# A helical minibinder for gamma-glutamylcyclotransferase

The target was gamma-glutamylcyclotransferase from Cerasicoccus. Its site combined loops, helices and a short stretch of strand, with tyrosines and hydrophobic side chains lying beside a largely acidic patch. None of these binders was made or assayed; all structures and binding effects were predicted.

Target sequence: MLLHAMSSKSQPRVFVYGTLKPGGYYWHRFCEGRVSNILKAKVKGSLFALPLGYPALVTGDGWVQGYLLTLYDEAVLAGFDMLEDYDPDRCSSENEYERVEVSVYFEDGQAAGSAWAYVMELDRVNQQQGVIIANGDWDVDDPDTLPSLC

Starting binder sequence: MTEWQRKQDARYTLKLMRRVIKAKGLGGDYKEVADAIDEKVVNDPLTEEEFEAFMKAAEAWLKEN

This is the structural model for those sequences.
Amino acid sequence: MLLHAMSSKSQPRVFVYGTLKPGGYYWHRFCEGRVSNILKAKVKGSLFALPLGYPALVTGDGWVQGYLLTLYDEAVLAGFDMLEDYDPDRCSSENEYERVEVSVYFEDGQAAGSAWAYVMELDRVNQQQGVIIANGDWDVDDPDTLPSLC
Amino acid sequence: MTEWQRKQDARYTLKLMRRVIKAKGLGGDYKEVADAIDEKVVNDPLTEEEFEAFMKAAEAWLKEN
Repeated sequence: MLLHAMSSKSQPRVFVYGTLKPGGYYWHRFCEGRVSNILKAKVKGSLFALPLGYPALVTGDGWVQGYLLTLYDEAVLAGFDMLEDYDPDRCSSENEYERVEVSVYFEDGQAAGSAWAYVMELDRVNQQQGVIIANGDWDVDDPDTLPSLC
Repeated sequence: MTEWQRKQDARYTLKLMRRVIKAKGLGGDYKEVADAIDEKVVNDPLTEEEFEAFMKAAEAWLKEN
């Protein structure tokens, strides 16, 4: 245990549900060759389609489908932070998403431990006129399905 | 490149520019320009010509800053 712990590398885990999913627009740019494991998974919450063409996770009741990624290192996580406009040294009001730890579950409901996820407060989702995705699963192949809000 | 893809890339580039603006303490004029472009991307489709012009200017600016 001690020797193993002393030699361990940090491999952050991140739950992704939008453009960073396998097949998503940003997968090749930010994830390909930079992840060591990919598992289908789900988290508690609600998923909204934003008029900007990508989704937002709001923690709470319900289920959101996605993938649990194990990243090679913290540099990969920093890349995700840039894409999601999260900076821990900034006022949260300046961030588009906040990175928080969430409990992750396998498709069969068994606990898969904790991971990072990028979330948005419900008030901010409503201010952007987000639309609930009832099945909790954002379609990477048809990201532009949101009805016009104007 | 689709209209949706142009929107995503433009938004990401604006996020990079905003970080440079903040990190270097650049003036409010830069923020106002970034906000105006962001509002256009939100409300109007970017044509290929508009996108190419924006990306060329943004890349040059990021290289200088």

The binder laid its first helix across the site. Its W4, Q5, Q8 and D9 gathered around target Y25, its Y12 and L16 met the surface around target M82, and its R11, K15, R19 and K22 ran along the acidic patch. From the second helix, V42 touched target L52.

## The two ends of the first helix

Incorporating W to K at position 4 was predicted to reduce affinity sharply. The tryptophan had nestled among target T19, Y25, G53, P143 and D144, hydrogen bonding to the G53 backbone. With lysine, no reliable complex emerged, probably because a thin, charged chain could not fill the space of a broad ring. W4 stayed.

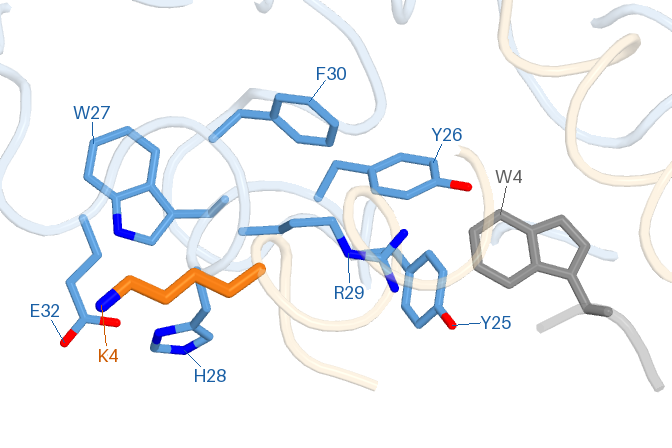
W to K at position 4, laid onto the earlier pose near target Y25, Y26 and R29, with the old side chain gray, the new one orange and target residues blue. In every panel, a dashed line is a polar contact in that particular model; only those that persist from model to model count as bonds in the text.

The variant with R to H at position 19 and D to E at position 29 gained predicted affinity. Binder R19 had touched target M82 and hydrogen bonded to the Y86 backbone, but lay close to the positive R90. Histidine kept only the M82 contact, so relief of repulsion may have outweighed the lost bond. Position 29, on the second helix, had no lasting contact in either form, though a contribution could not be excluded. Both substitutions were carried forward.

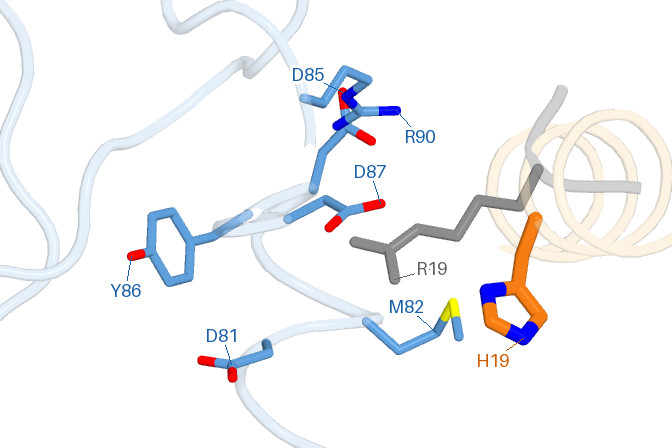
R to H at position 19, with target M82, Y86 and R90.

## Around target Y25 and L52

What Q to M at position 5 and V to A at position 42 produced was essentially unaltered binding in the model. Methionine lay against target Y25 as glutamine had, while the shorter alanine only grazed target L52, and binder R11 picked up packing against target Y54. Neither original side chain seemed essential, but the substitutions were not kept.

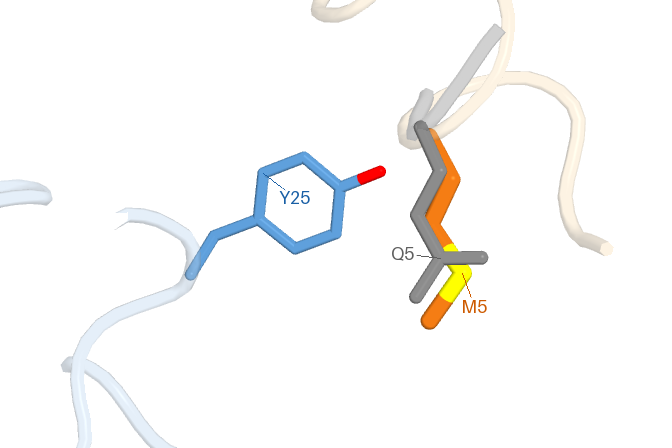
Q to M at position 5, beside target Y25.

Incorporating Q to H at position 8 and K to P at position 22 lowered the expected affinity. Histidine preserved the hydrogen bonds to target Y26 and L52, but traded packing against Y25 and Y26 for Y54. Proline removed the salt bridge that binder K22 now made with target D87 and, lacking an amide hydrogen, may also have strained the helix. Either could have been responsible, and both were dropped.

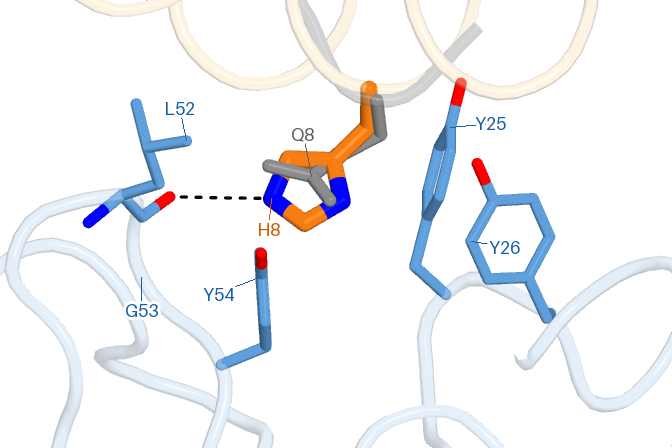
Q to H at position 8, among target Y25, Y26, L52 and Y54.

## Along the contact face of the first helix

The variant with W to R at position 4 and R to V at position 11 lost much of its predicted affinity and could not be placed with confidence. It gave up both the tryptophan's packing and the links from binder R11 to target Y54 and E96. Losing W4 had already proved costly alone, so the valine's share was unclear.

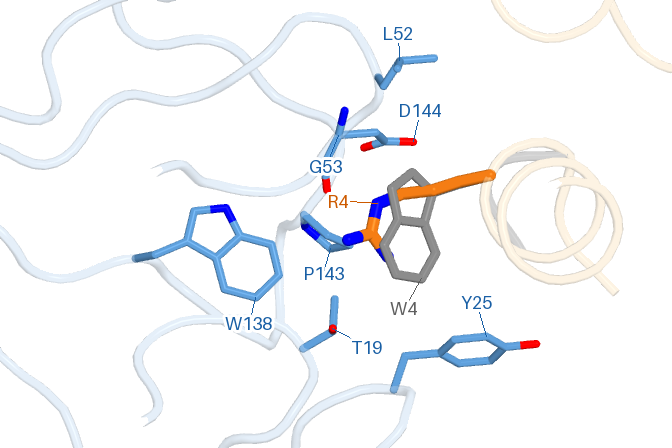
W to R at position 4, laid onto the earlier pose among target T19, Y25, G53 and P143.

What R to G at position 11 and H to F at position 19 produced was far weaker modelled binding, with no dependable bound arrangement. Glycine could supply neither the hydrogen bond to target Y54 nor the salt bridge to E96, and it tends to loosen helices. That seemed a likelier cause than a phenylalanine beside target M82, although the two were not separated.

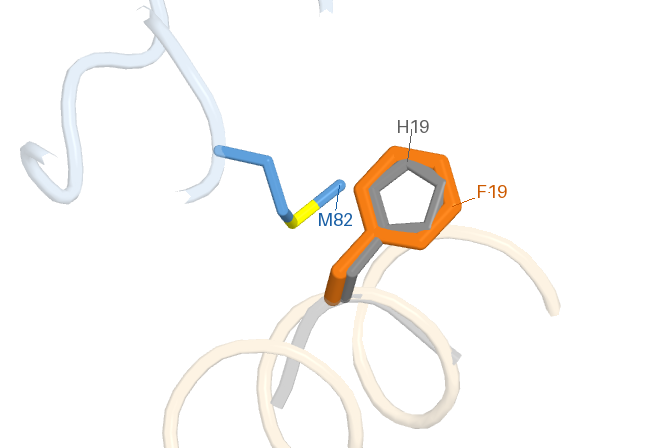
H to F at position 19, laid onto the earlier pose beside target M82.

Incorporating Q to R at position 5 cut the computed affinity severely. Arginine still rested against target Y25 and even added a salt bridge to D142, so the contacts did not explain the loss. The best design so far remained the one with H19 and E29.

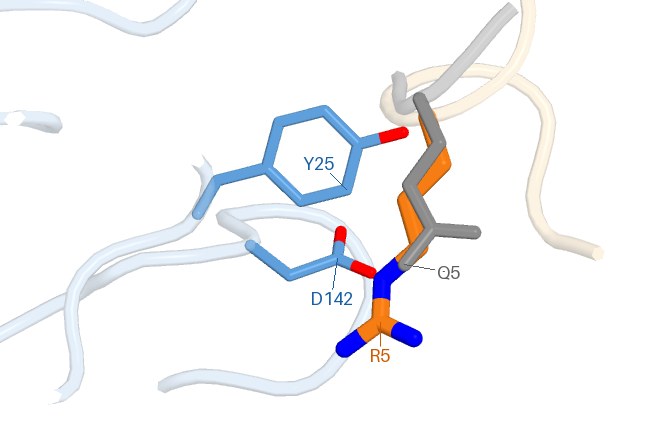
Q to R at position 5, with target Y25 and D142.

## The periphery and target M82

The variant with D to E at position 44 gained affinity in the prediction. This binder loop residue kept its charge and grew by a methylene, but neither form steadily touched the target, leaving no direct explanation. The substitution was carried forward.

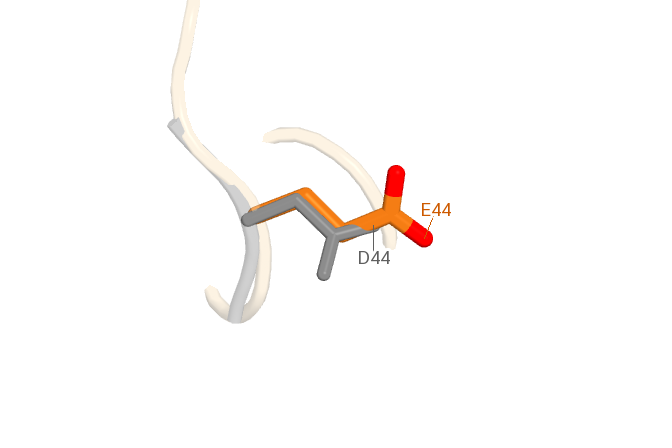
D to E at position 44, with no target residue near enough to draw.

What L to R at position 16 and D to M at position 38 produced was tighter predicted binding. Arginine retained leucine's contact with target M82, while position 38, on the second helix, made no persistent contact before or after. Elsewhere, binder D9 gained a hydrogen bond to target Y26, and binder R11 and K22 settled against target Y54 and R90, respectively. Both substitutions shifted the net charge in the positive direction, which may have suited the acidic site. This became the best design so far.

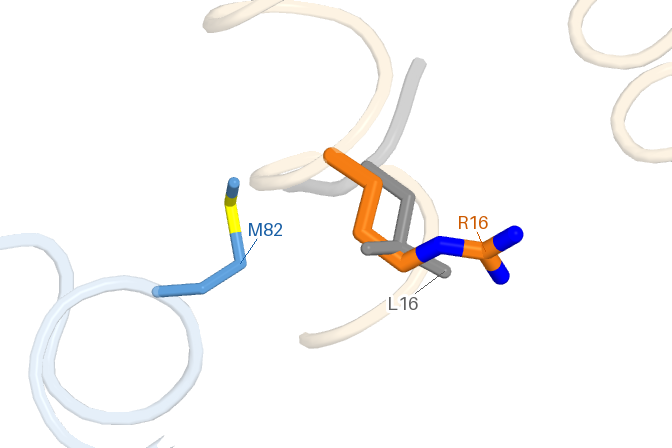
L to R at position 16, beside target M82.

## The middle of the first helix

Incorporating D to L at position 9 and R to A at position 11 was predicted to reduce affinity greatly. Binder D9 had hydrogen bonded to target Y25 and Y26 and paired with R29, while binder R11 had paired with target E96. Hydrocarbon side chains could reproduce none of that polar chemistry, and no convincing complex formed.

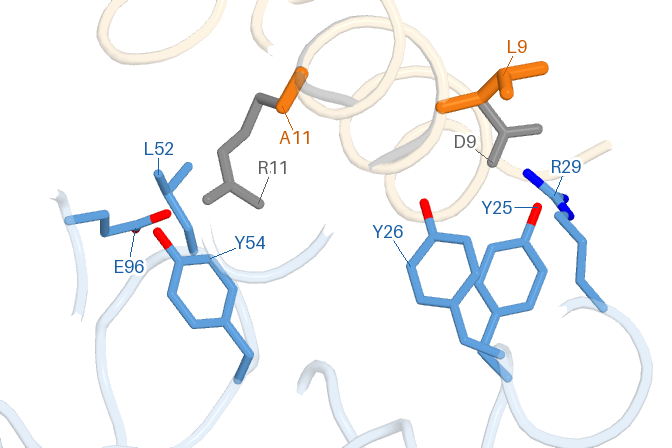
D to L at position 9 and R to A at position 11, laid onto the earlier pose with target Y25, R29, Y54 and E96.

The variant with D to Y at position 9 suffered a large loss of computed affinity, and its placement was uncertain. This isolated position 9. Tyrosine can still hydrogen bond, but it is bulky and neutral, which suggested that target Y25, Y26 and R29 favored a compact carboxylate.

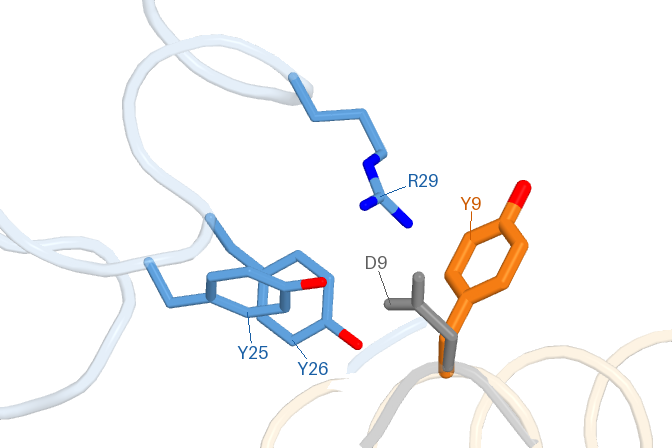
D to Y at position 9, laid onto the earlier pose with target Y25, Y26 and R29.

What Y to I at position 12 and K to D at position 15 produced was much weaker expected binding, without a trustworthy pose. Binder Y12 had covered target F30, M82 and L83, while binder K15 had bonded to the target's L83 backbone, touched D85 and paired with E96. Isoleucine probably covered less, and aspartate would have faced like charges, but their effects could not be disentangled.

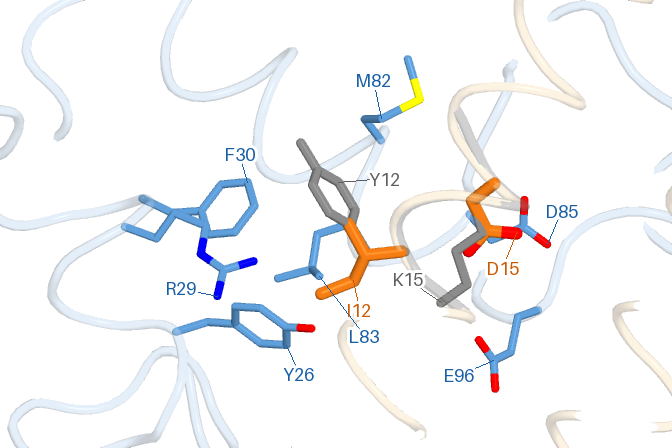
Y to I at position 12 and K to D at position 15, laid onto the earlier pose with target F30, M82, L83, D85 and E96.

Incorporating R to G at position 11 and K to N at position 15 lowered predicted affinity steeply and left no well-defined complex. Both original residues had formed salt bridges with target E96, which presumably lost its partners. None of these substitutions in the middle of the helix was retained.

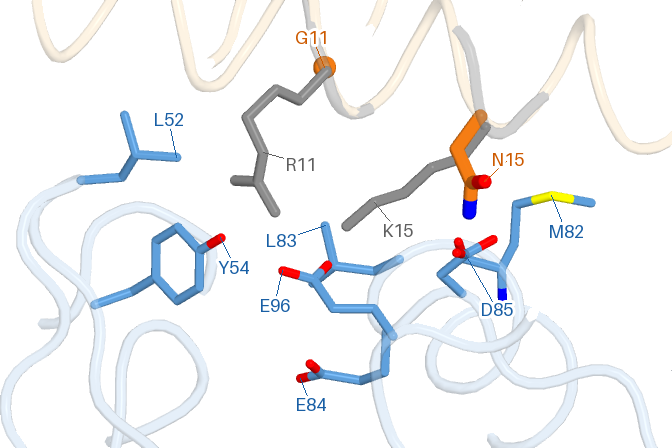
R to G at position 11 and K to N at position 15, laid onto the earlier pose with target Y54, L83, D85 and E96.

## Target L52 and the neighboring tyrosines

The variant with V to H at position 42 roughly kept its modelled affinity. Histidine leaned on target L52 as valine had. Together with the earlier alanine, this suggested a permissive position, and valine stayed.

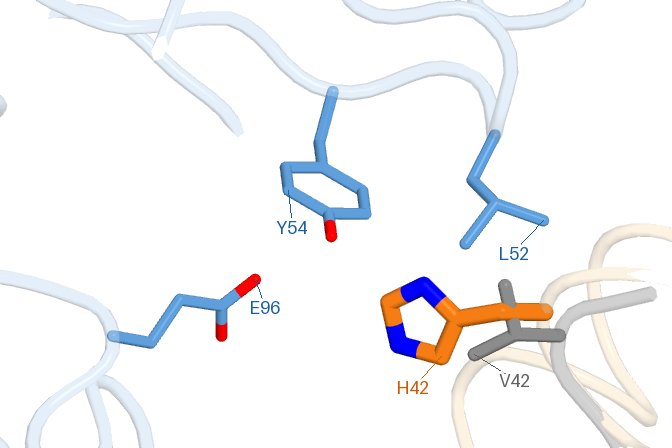
V to H at position 42, with target L52, Y54 and E96.

What Q to N at position 5 and Q to L at position 8 produced was weaker predicted binding. Asparagine still touched target Y25. Leucine held on to target Y25 and Y26 and added Y54, but lost the hydrogen bond to the L52 backbone. Binder W4 also exchanged target D144 for W138 and L146. The extra packing may not have repaid the lost bond, though the asparagine could have contributed too. Neither was kept.

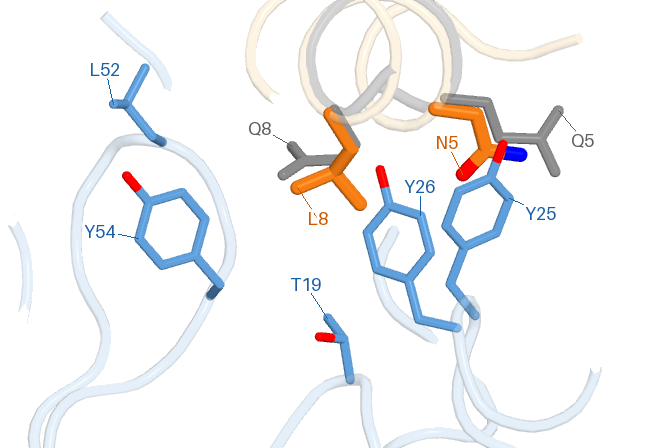
Q to N at position 5 and Q to L at position 8, with target Y25, Y26, L52 and Y54.

Incorporating D to Q at position 9 and H to L at position 19 reduced the expected affinity markedly, and the binder found no reliable seat. Glutamine lacked the charge to pair with target R29, consistent with the other substitutions for D9. The effect of leucine, where histidine had touched target M82, remained unresolved. Both were discarded.

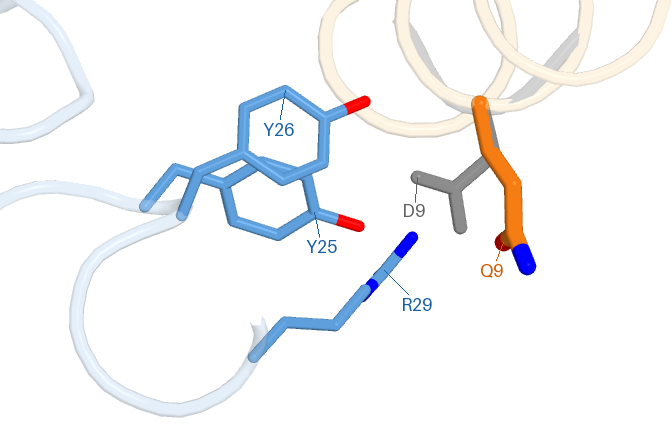
D to Q at position 9, laid onto the earlier pose with target Y25, Y26 and R29.

## The whole interface

The best design overall was: MTEWQRKQDARYTLKRMRHVIKAKGLGGEYKEVADAIMEKVVNEPLTEEEFEAFMKAAEAWLKEN

It carried R16, H19, E29, M38 and E44, and was predicted to bind far better than the start, through a confidently modelled interface. The central contacts survived, and unchanged residues had joined in: binder R18 formed salt bridges with target D85 and E94, despite lying near R90, and binder K31 paired with target E94.

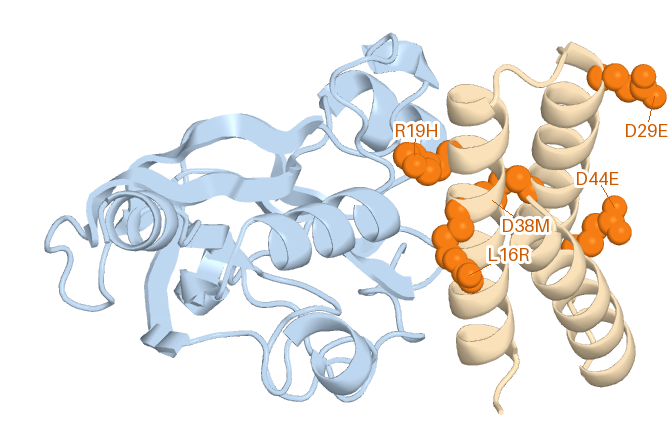
The whole final complex, with the target pale blue, the binder pale orange and side chains that differ from the start as orange spheres.

The predictions favored a helix with a broad aromatic ring at position 4, a small carboxylate at 9 for target Y25, Y26 and R29, and long positive side chains at 11 and 15 for target E96. They also favored keeping glutamine at 8 for the target's L52 backbone and tyrosine at 12 over target F30, M82 and L83. Of these, only positions 4 and 9 were tested alone. Beside target M82, the favored design had arginine at 16 and histidine at 19, while position 42 tolerated different sizes. The predictions argued against positive residues at 4 or 5, neutral replacements at 9 and stripping the basic side chains from 11 and 15, and more tentatively against proline at 22.